# A helical minibinder against an Ornithinimicrobiaceae glutaredoxin

## The starting interface

The starting design was a 67-residue minibinder that lay against its target, a glutaredoxin from Ornithinimicrobiaceae, through its second and third helices.

Target sequence: MPRATLLTTTACHLCEDAHQELSRRAGCGELSLEVVAVESDEGRALVATHRPAMFPLVLLDGRPLGHGRLSRRRLDAALRSGKVR

Starting binder: GEKERALRELNELIARAKEIERKGSPEIRKSARLFIEQSERYLRDRGPLEALKGARVQWAALAANVQ

Here is the predicted structure of the unmutated complex.
């Protein structure tokens, strides 16, 4: 099962939108979801590693899917690729 | 007061992001546009104090990526 990481911050409606969509997919069994706050030690480490220009940052199996507005198309494509493997 | 100062700071950050939206690389311009959209929406929905808290975090990330 693919593991999604949502790097999120407060007062961020794009983060709220991404969280809702990723939670829906996790509820459907398409992925597992870990939510990481930017202010946490893990969050700061992810910022240092990936240097996103905006939040949220979404990782799938540790690989950046993108930052800012979550793309359902990119997410679907990444999930299909992972299933083939 | 505090709300007025927060609104001024937020508007300054938005103005800086608009400059980035005009001048930055394609990916950075996209991030600046999203910063503006989110900041204005959050200001409308939650007011200037809450909007500034989020904007400061988002601005730090955006500014670190602008050269």
């Amino acid at each position: 099962m693919p593991r999604a990481t949502l790097l999120t911050t407060t007062a961020c409606h794009l983060c709220e939108d991404a969280h809702q969509e990723l939670s829906r997919r996790a509820g459907c069994g398409e992925l597992s979801l870990e939510v990481v706050a930017v202010e946490s030690d893990e969050g700061r480490a992810l910022v240092a590693t990936h240097r996103p220009a905006m939040f949220p940052l979404v990782l799938l199996d540790g690989r950046p899917l993108g930052h800012g507005r979550l793309s359902r198309r990119r997410l679907d494509a990444a999930l299909r690729s992972g299933k083939v493997r | 007061g505090e709300k007025e100062r927060a609104l001024r700071e937020l508007n300054e950050l938005i103005a800086r992001a608009k400059e980035i939206e005009r001048k930055g690389s394609p990916e950075i311009r996209k991030s600046a546009r999203l910063f503006i959209e989110q900041s204005e929406r959050y200001l409308r929905d939650r007011g200037p104090l809450e909007a500034l808290k989020g904007a400061r975090v988002q601005w730090a990330a955006l500014a670190a990526n602008v050269q």

On binder helix 2, Gln38 hydrogen-bonded to the backbone of target His13 and Leu14, while Glu37 formed a salt bridge with target Arg69. Helix 3 followed the target loop from Arg51 to Phe55, hydrogen-bonding to its backbone through binder Gln58, Leu62 and Asn65.

All structures and binding outcomes here were computational predictions, and none was measured. Each variant carried one binder mutation and was compared with the baseline, the best design up to that point.

## Helices 2 and 3 at target Ala11, Leu14 and Phe55

The mutation p.Gln38Phe greatly decreased predicted affinity. Phenylalanine packed against target Leu14 and Met54, but its side chain could not reproduce the glutamine's backbone hydrogen bonds. The binder shifted, and its Arg41 and Tyr42 lost hold of target His13 and Ala11, respectively. Polar anchoring seemed to matter more here than hydrophobic bulk.

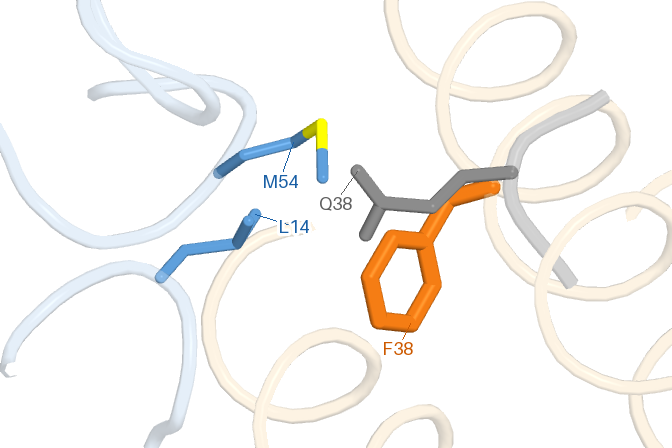
View of p.Gln38Phe by target Leu14 and Met54, with the old binder laid onto the new pose, the old side chain gray, the new one orange and target residues blue. Throughout, dashed lines are the polar contacts of just the one model drawn; the discussion ignores those that don't recur across predictions.

With p.Glu50Leu, predicted binding was stronger. The glutamate on helix 3 had only grazed target Ala11, whereas leucine packed against it, plausibly a better match for a nonpolar methyl group. This variant became the baseline.

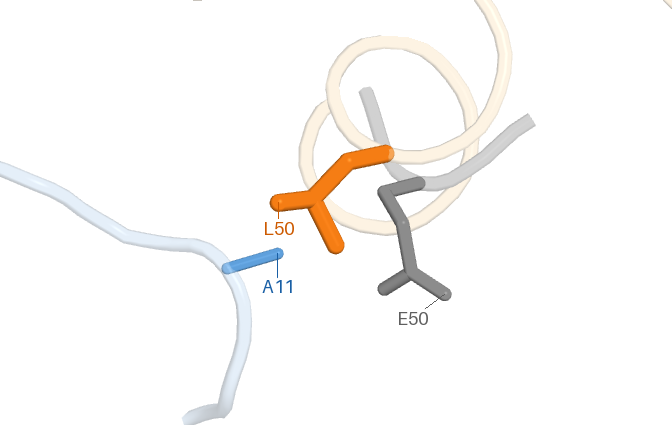
The p.Glu50Leu mutation beside target Ala11.

The p.Ala61Leu variant was predicted to bind worse. Leucine extended the alanine's contact with target Phe55 to Pro52, Ala53 and Met54. Despite new polar contacts elsewhere, binder Asn65 lost its hydrogen bond to target Arg51, and binder Leu34 and Leu50 lost some packing. The larger side chain may have disturbed the seating of both helices.

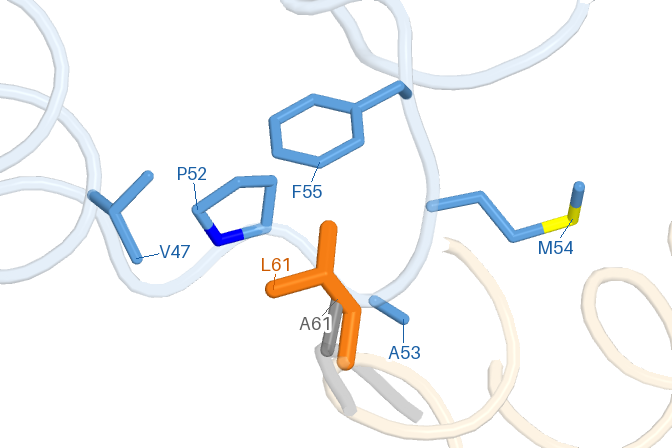
The p.Ala61Leu mutation with target Val47 and Pro52 to Phe55.

Predicted affinity fell with p.Lys53Asp. The lysine had lightly brushed target Thr10, and aspartate found no stable partner. Binder Leu50 also came away from target Ala11, so the cost may have been indirect.

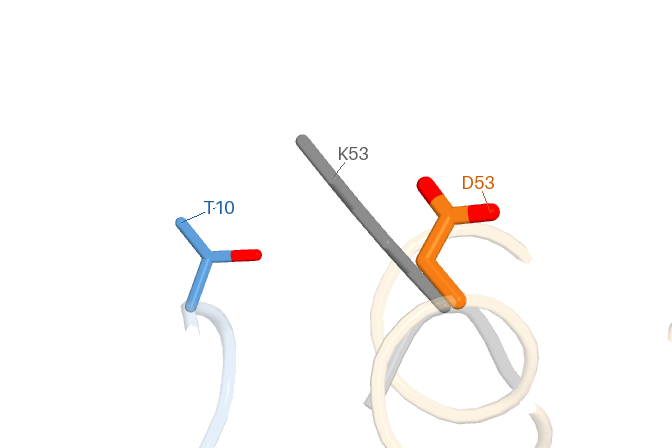
The p.Lys53Asp mutation near target Thr10.

The p.Leu50Phe variant was inferior by the score. The ring still packed on target Ala11, and binder Tyr42 gained a hydrogen bond to the target His13 backbone, but the salt bridge to target Arg69 disappeared. The extra bulk apparently unsettled the wider interface.

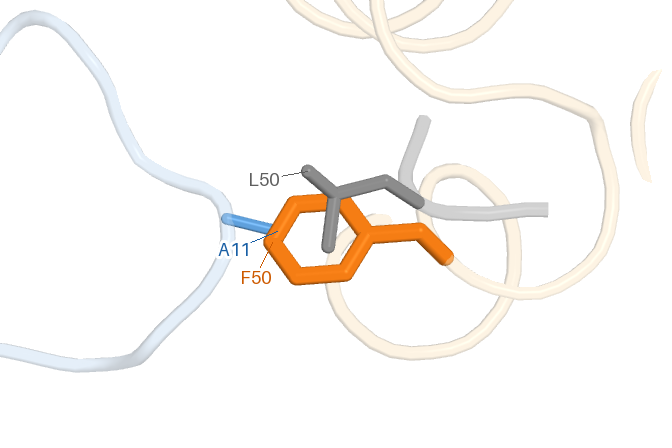
The p.Leu50Phe mutation beside target Ala11.

For p.Ala61Val, predicted binding was essentially unchanged. Valine reached target Ala53 and Met54 as well as Phe55, suggesting room for modest growth but no reward for it. Alanine was retained.

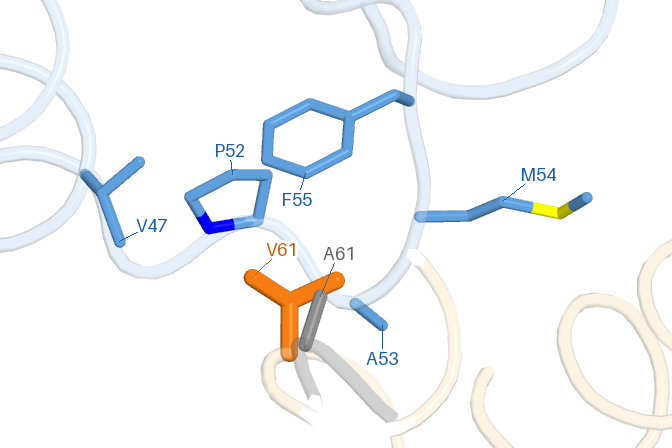
The p.Ala61Val mutation with target Val47 and Pro52 to Phe55.

## Around target His13 and Thr9

The mutation p.Tyr42Val increased predicted affinity and was carried forward. In the baseline, tyrosine had packed on target Ala11, Cys12 and His13 and hydrogen-bonded to Glu16. Valine kept only the Ala11 and His13 contacts, and binder Leu34 and Leu50 lost their packing on target Leu14 and Ala11, respectively. However, binder Asp45 gained a hydrogen bond to target His13, perhaps because the smaller neighbour allowed a closer approach.

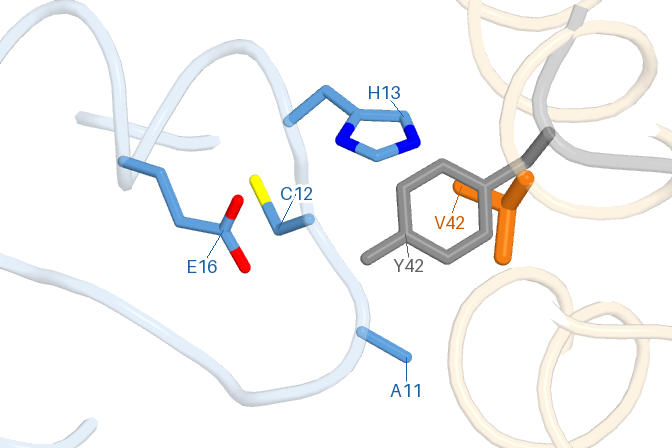
The p.Tyr42Val mutation with target Ala11, Cys12, His13 and Glu16.

Predicted binding was far weaker with p.Val57Glu. Valine had packed against target Thr9 and Phe55. Glutamate gave up that packing and placed its charge near target Glu39, a likely source of repulsion. The hydrogen bond from binder Asp45 was lost too.

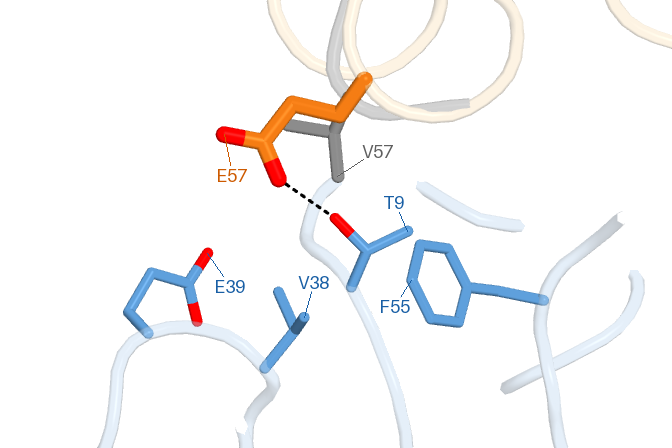
The p.Val57Glu mutation with target Thr9, Val38, Glu39 and Phe55.

The p.Arg41Lys variant was predicted to bind much worse. Arginine had rested on target His13, whereas lysine made no lasting contact. Binder Gln38 lost its hydrogen bond to the His13 backbone and its packing on target Cys12, and the Arg69 salt bridge broke. Positive charge alone was evidently insufficient; arginine's flat guanidinium group may have suited the histidine ring.

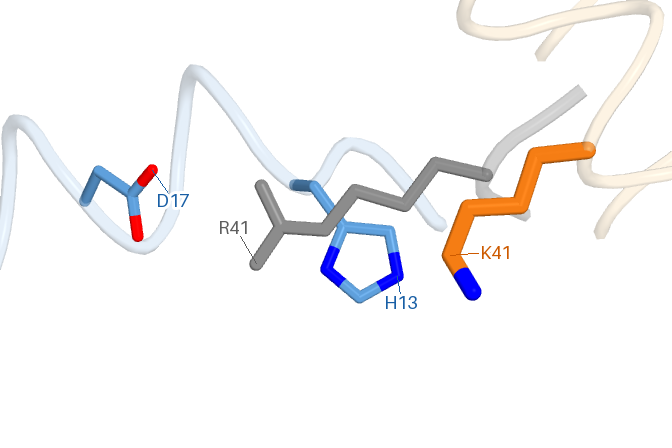
The p.Arg41Lys mutation with target His13 and Asp17.

## Helix 1 and the central interface

The mutation p.Glu12Arg left predicted affinity about the same and was not kept. Neither side chain at this helix 1 position engaged the target steadily, which probably explained the tolerance of a charge reversal.

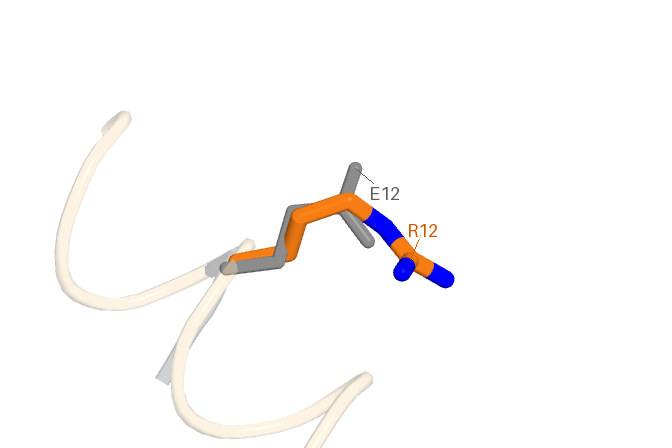
The p.Glu12Arg mutation, with no target residue close enough to draw.

With p.Gln58Glu, predicted affinity dropped sharply. Glutamine had packed on target Met54 and Phe55 and hydrogen-bonded to the Phe55 backbone. The variant could not be placed reliably on the target, so its contacts were unknown. Losing the amide's hydrogen-bond donor and burying a charge were both possible causes.

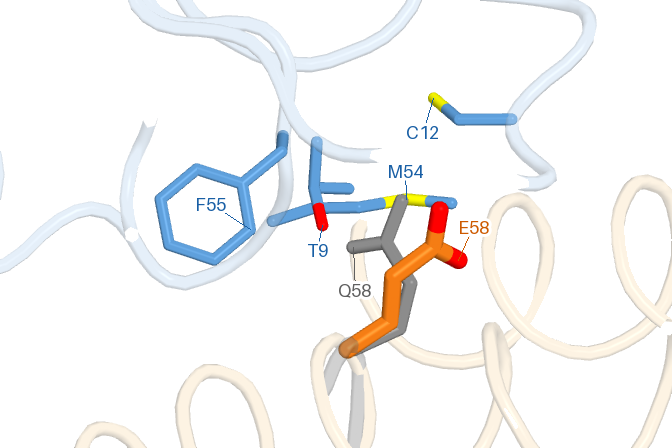
The p.Gln58Glu variant laid onto the earlier design's pose, with target Thr9, Cys12, Met54 and Phe55.

The p.Leu50Gly variant was markedly inferior by the score. Leucine by now only skimmed target Ala11, and glycine remained marginally in touch with Thr10 and Ala11, while binder Val42 lost its Ala11 packing. These small changes did not fully explain the penalty; glycine may also have destabilized helix 3.

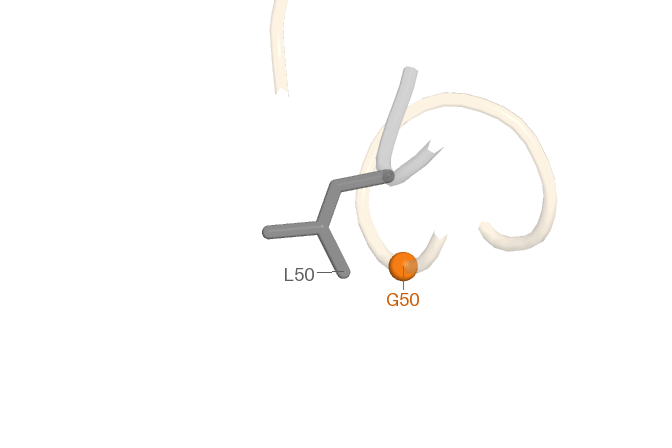
The p.Leu50Gly mutation, with the old binder laid onto the new pose and no target residue close enough to draw.

The p.Gln38Glu variant was predicted to bind better and became the baseline. Glutamate preserved the hydrogen bonds to the backbone of target His13 and Leu14 and added packing on His13. Binder Leu34 gained contact with target Leu14 and Gly68, and binder Phe35 with target Met54. A carboxylate probably suited this site because the first turn of a helix exposes backbone NH groups and a partial positive charge.

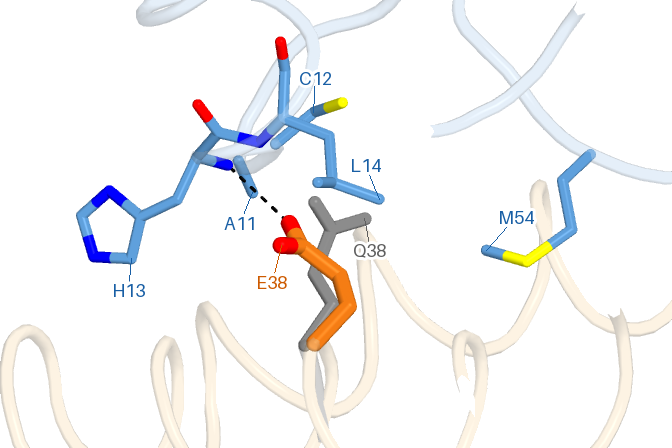
The p.Gln38Glu mutation with target Ala11 to Leu14 and Met54.

A large decrease in predicted affinity followed p.Ala61Phe. Alanine had sat against target Ala53 and Phe55. The ring kept the Phe55 contact and reached target Val47, but left Ala53 and cost binder Val57 its packing on Phe55. Binder Arg46 newly touched target His13. As with leucine, the space seemed too tight for a large side chain.

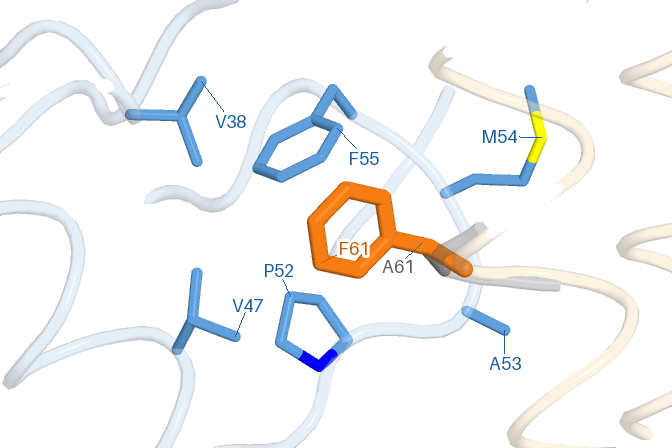
The p.Ala61Phe mutation with target Val38, Val47 and Pro52 to Phe55.

## Helix 2 beside target Met54 and Arg69

With p.Phe35Tyr, predicted binding barely changed. Both rings packed on target Met54, and the hydroxyl added no evident interaction. Phenylalanine stayed.

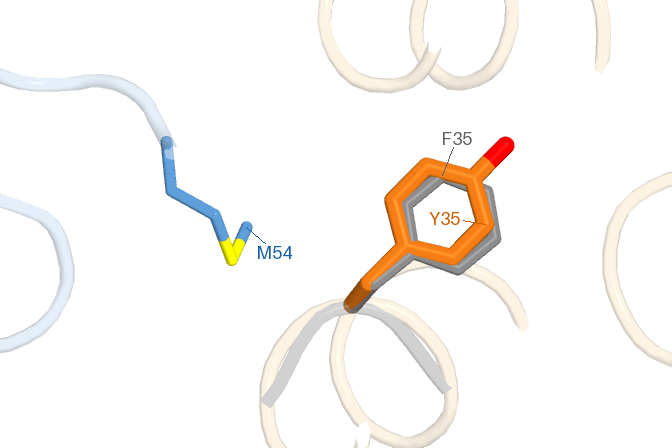
The p.Phe35Tyr mutation beside target Met54.

The p.Ser31Leu variant was level with the baseline by the score and was not adopted. Serine had lain at the fringe of target Ala53, Met54 and His67. Leucine packed on Met54, but binder Gln58 lost its own contact with that residue, so the effects may have cancelled.

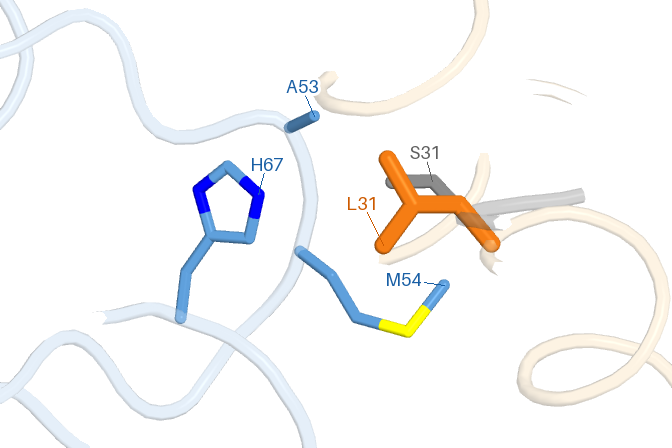
The p.Ser31Leu mutation with target Ala53, Met54 and His67.

Predicted binding became much weaker with p.Glu37Asp. Aspartate, one methylene shorter, no longer reached target Arg69. Binder Glu38 took over the salt bridge and hydrogen-bonded to target His13 in a different way, losing its bond to that residue's backbone and its packing on Cys12 and His13. Shortening one acid thus appeared to pull its neighbour out of place.

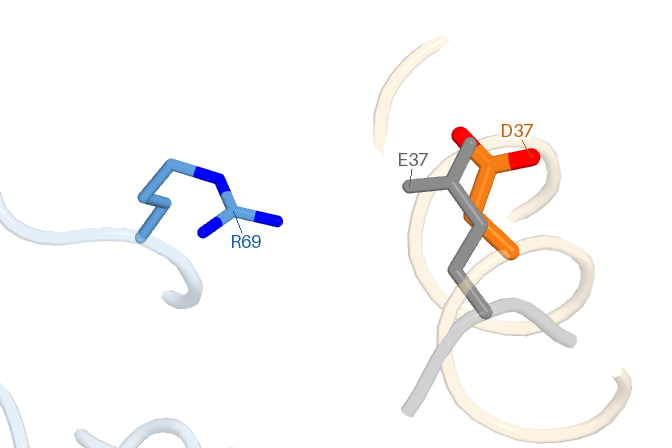
The p.Glu37Asp mutation near target Arg69.

## The final interface

The best design, p.Gln38Glu/p.Tyr42Val/p.Glu50Leu, had a confidently modelled interface and was predicted to bind far better than the starting design.

Final binder: GEKERALRELNELIARAKEIERKGSPEIRKSARLFIEESERVLRDRGPLLALKGARVQWAALAANVQ

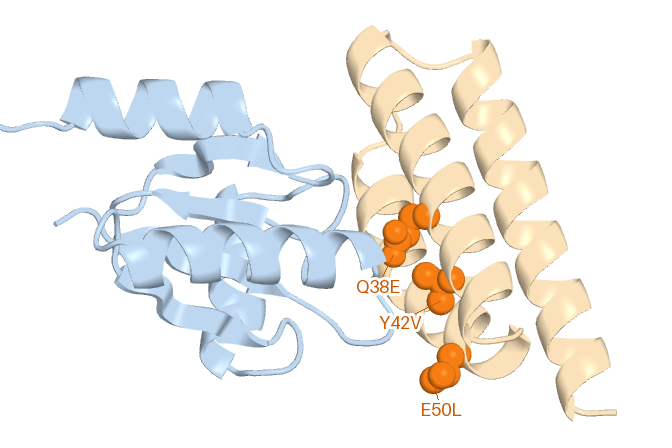
The final complex, with the target pale blue, the binder pale orange and the side chains that differ from the start as orange spheres.

On binder helix 2, the predictions favored Glu38 against the backbone of target His13 and Leu14, with Glu37 long enough to reach target Arg69. Around target His13 they favored arginine at binder position 41, where it also paired with target Asp17, and a compact valine at 42, with Asp45 supplying a hydrogen bond. Binder Leu34 and Phe35 provided hydrophobic cover for target Met54.

On helix 3, the predictions favored nonpolar Val57 against target Thr9 and Phe55, neutral Gln58 at the Phe55 backbone, and alanine or valine at 61. Binder Leu62 and Asn65, which were never varied, continued the hydrogen bonding along that loop. Leucine was the preferred residue tried at 50, although its direct contact did not persist.

The predictions argued against phenylalanine at binder positions 38 and 50, large side chains at 61, glycine at 50, the acids tried at 53, 57 and 58, and shorter like-charged replacements at 37 and 41. Overall, they favored well-placed hydrogen bonds to the target backbone, surrounded by side chains that fitted without crowding.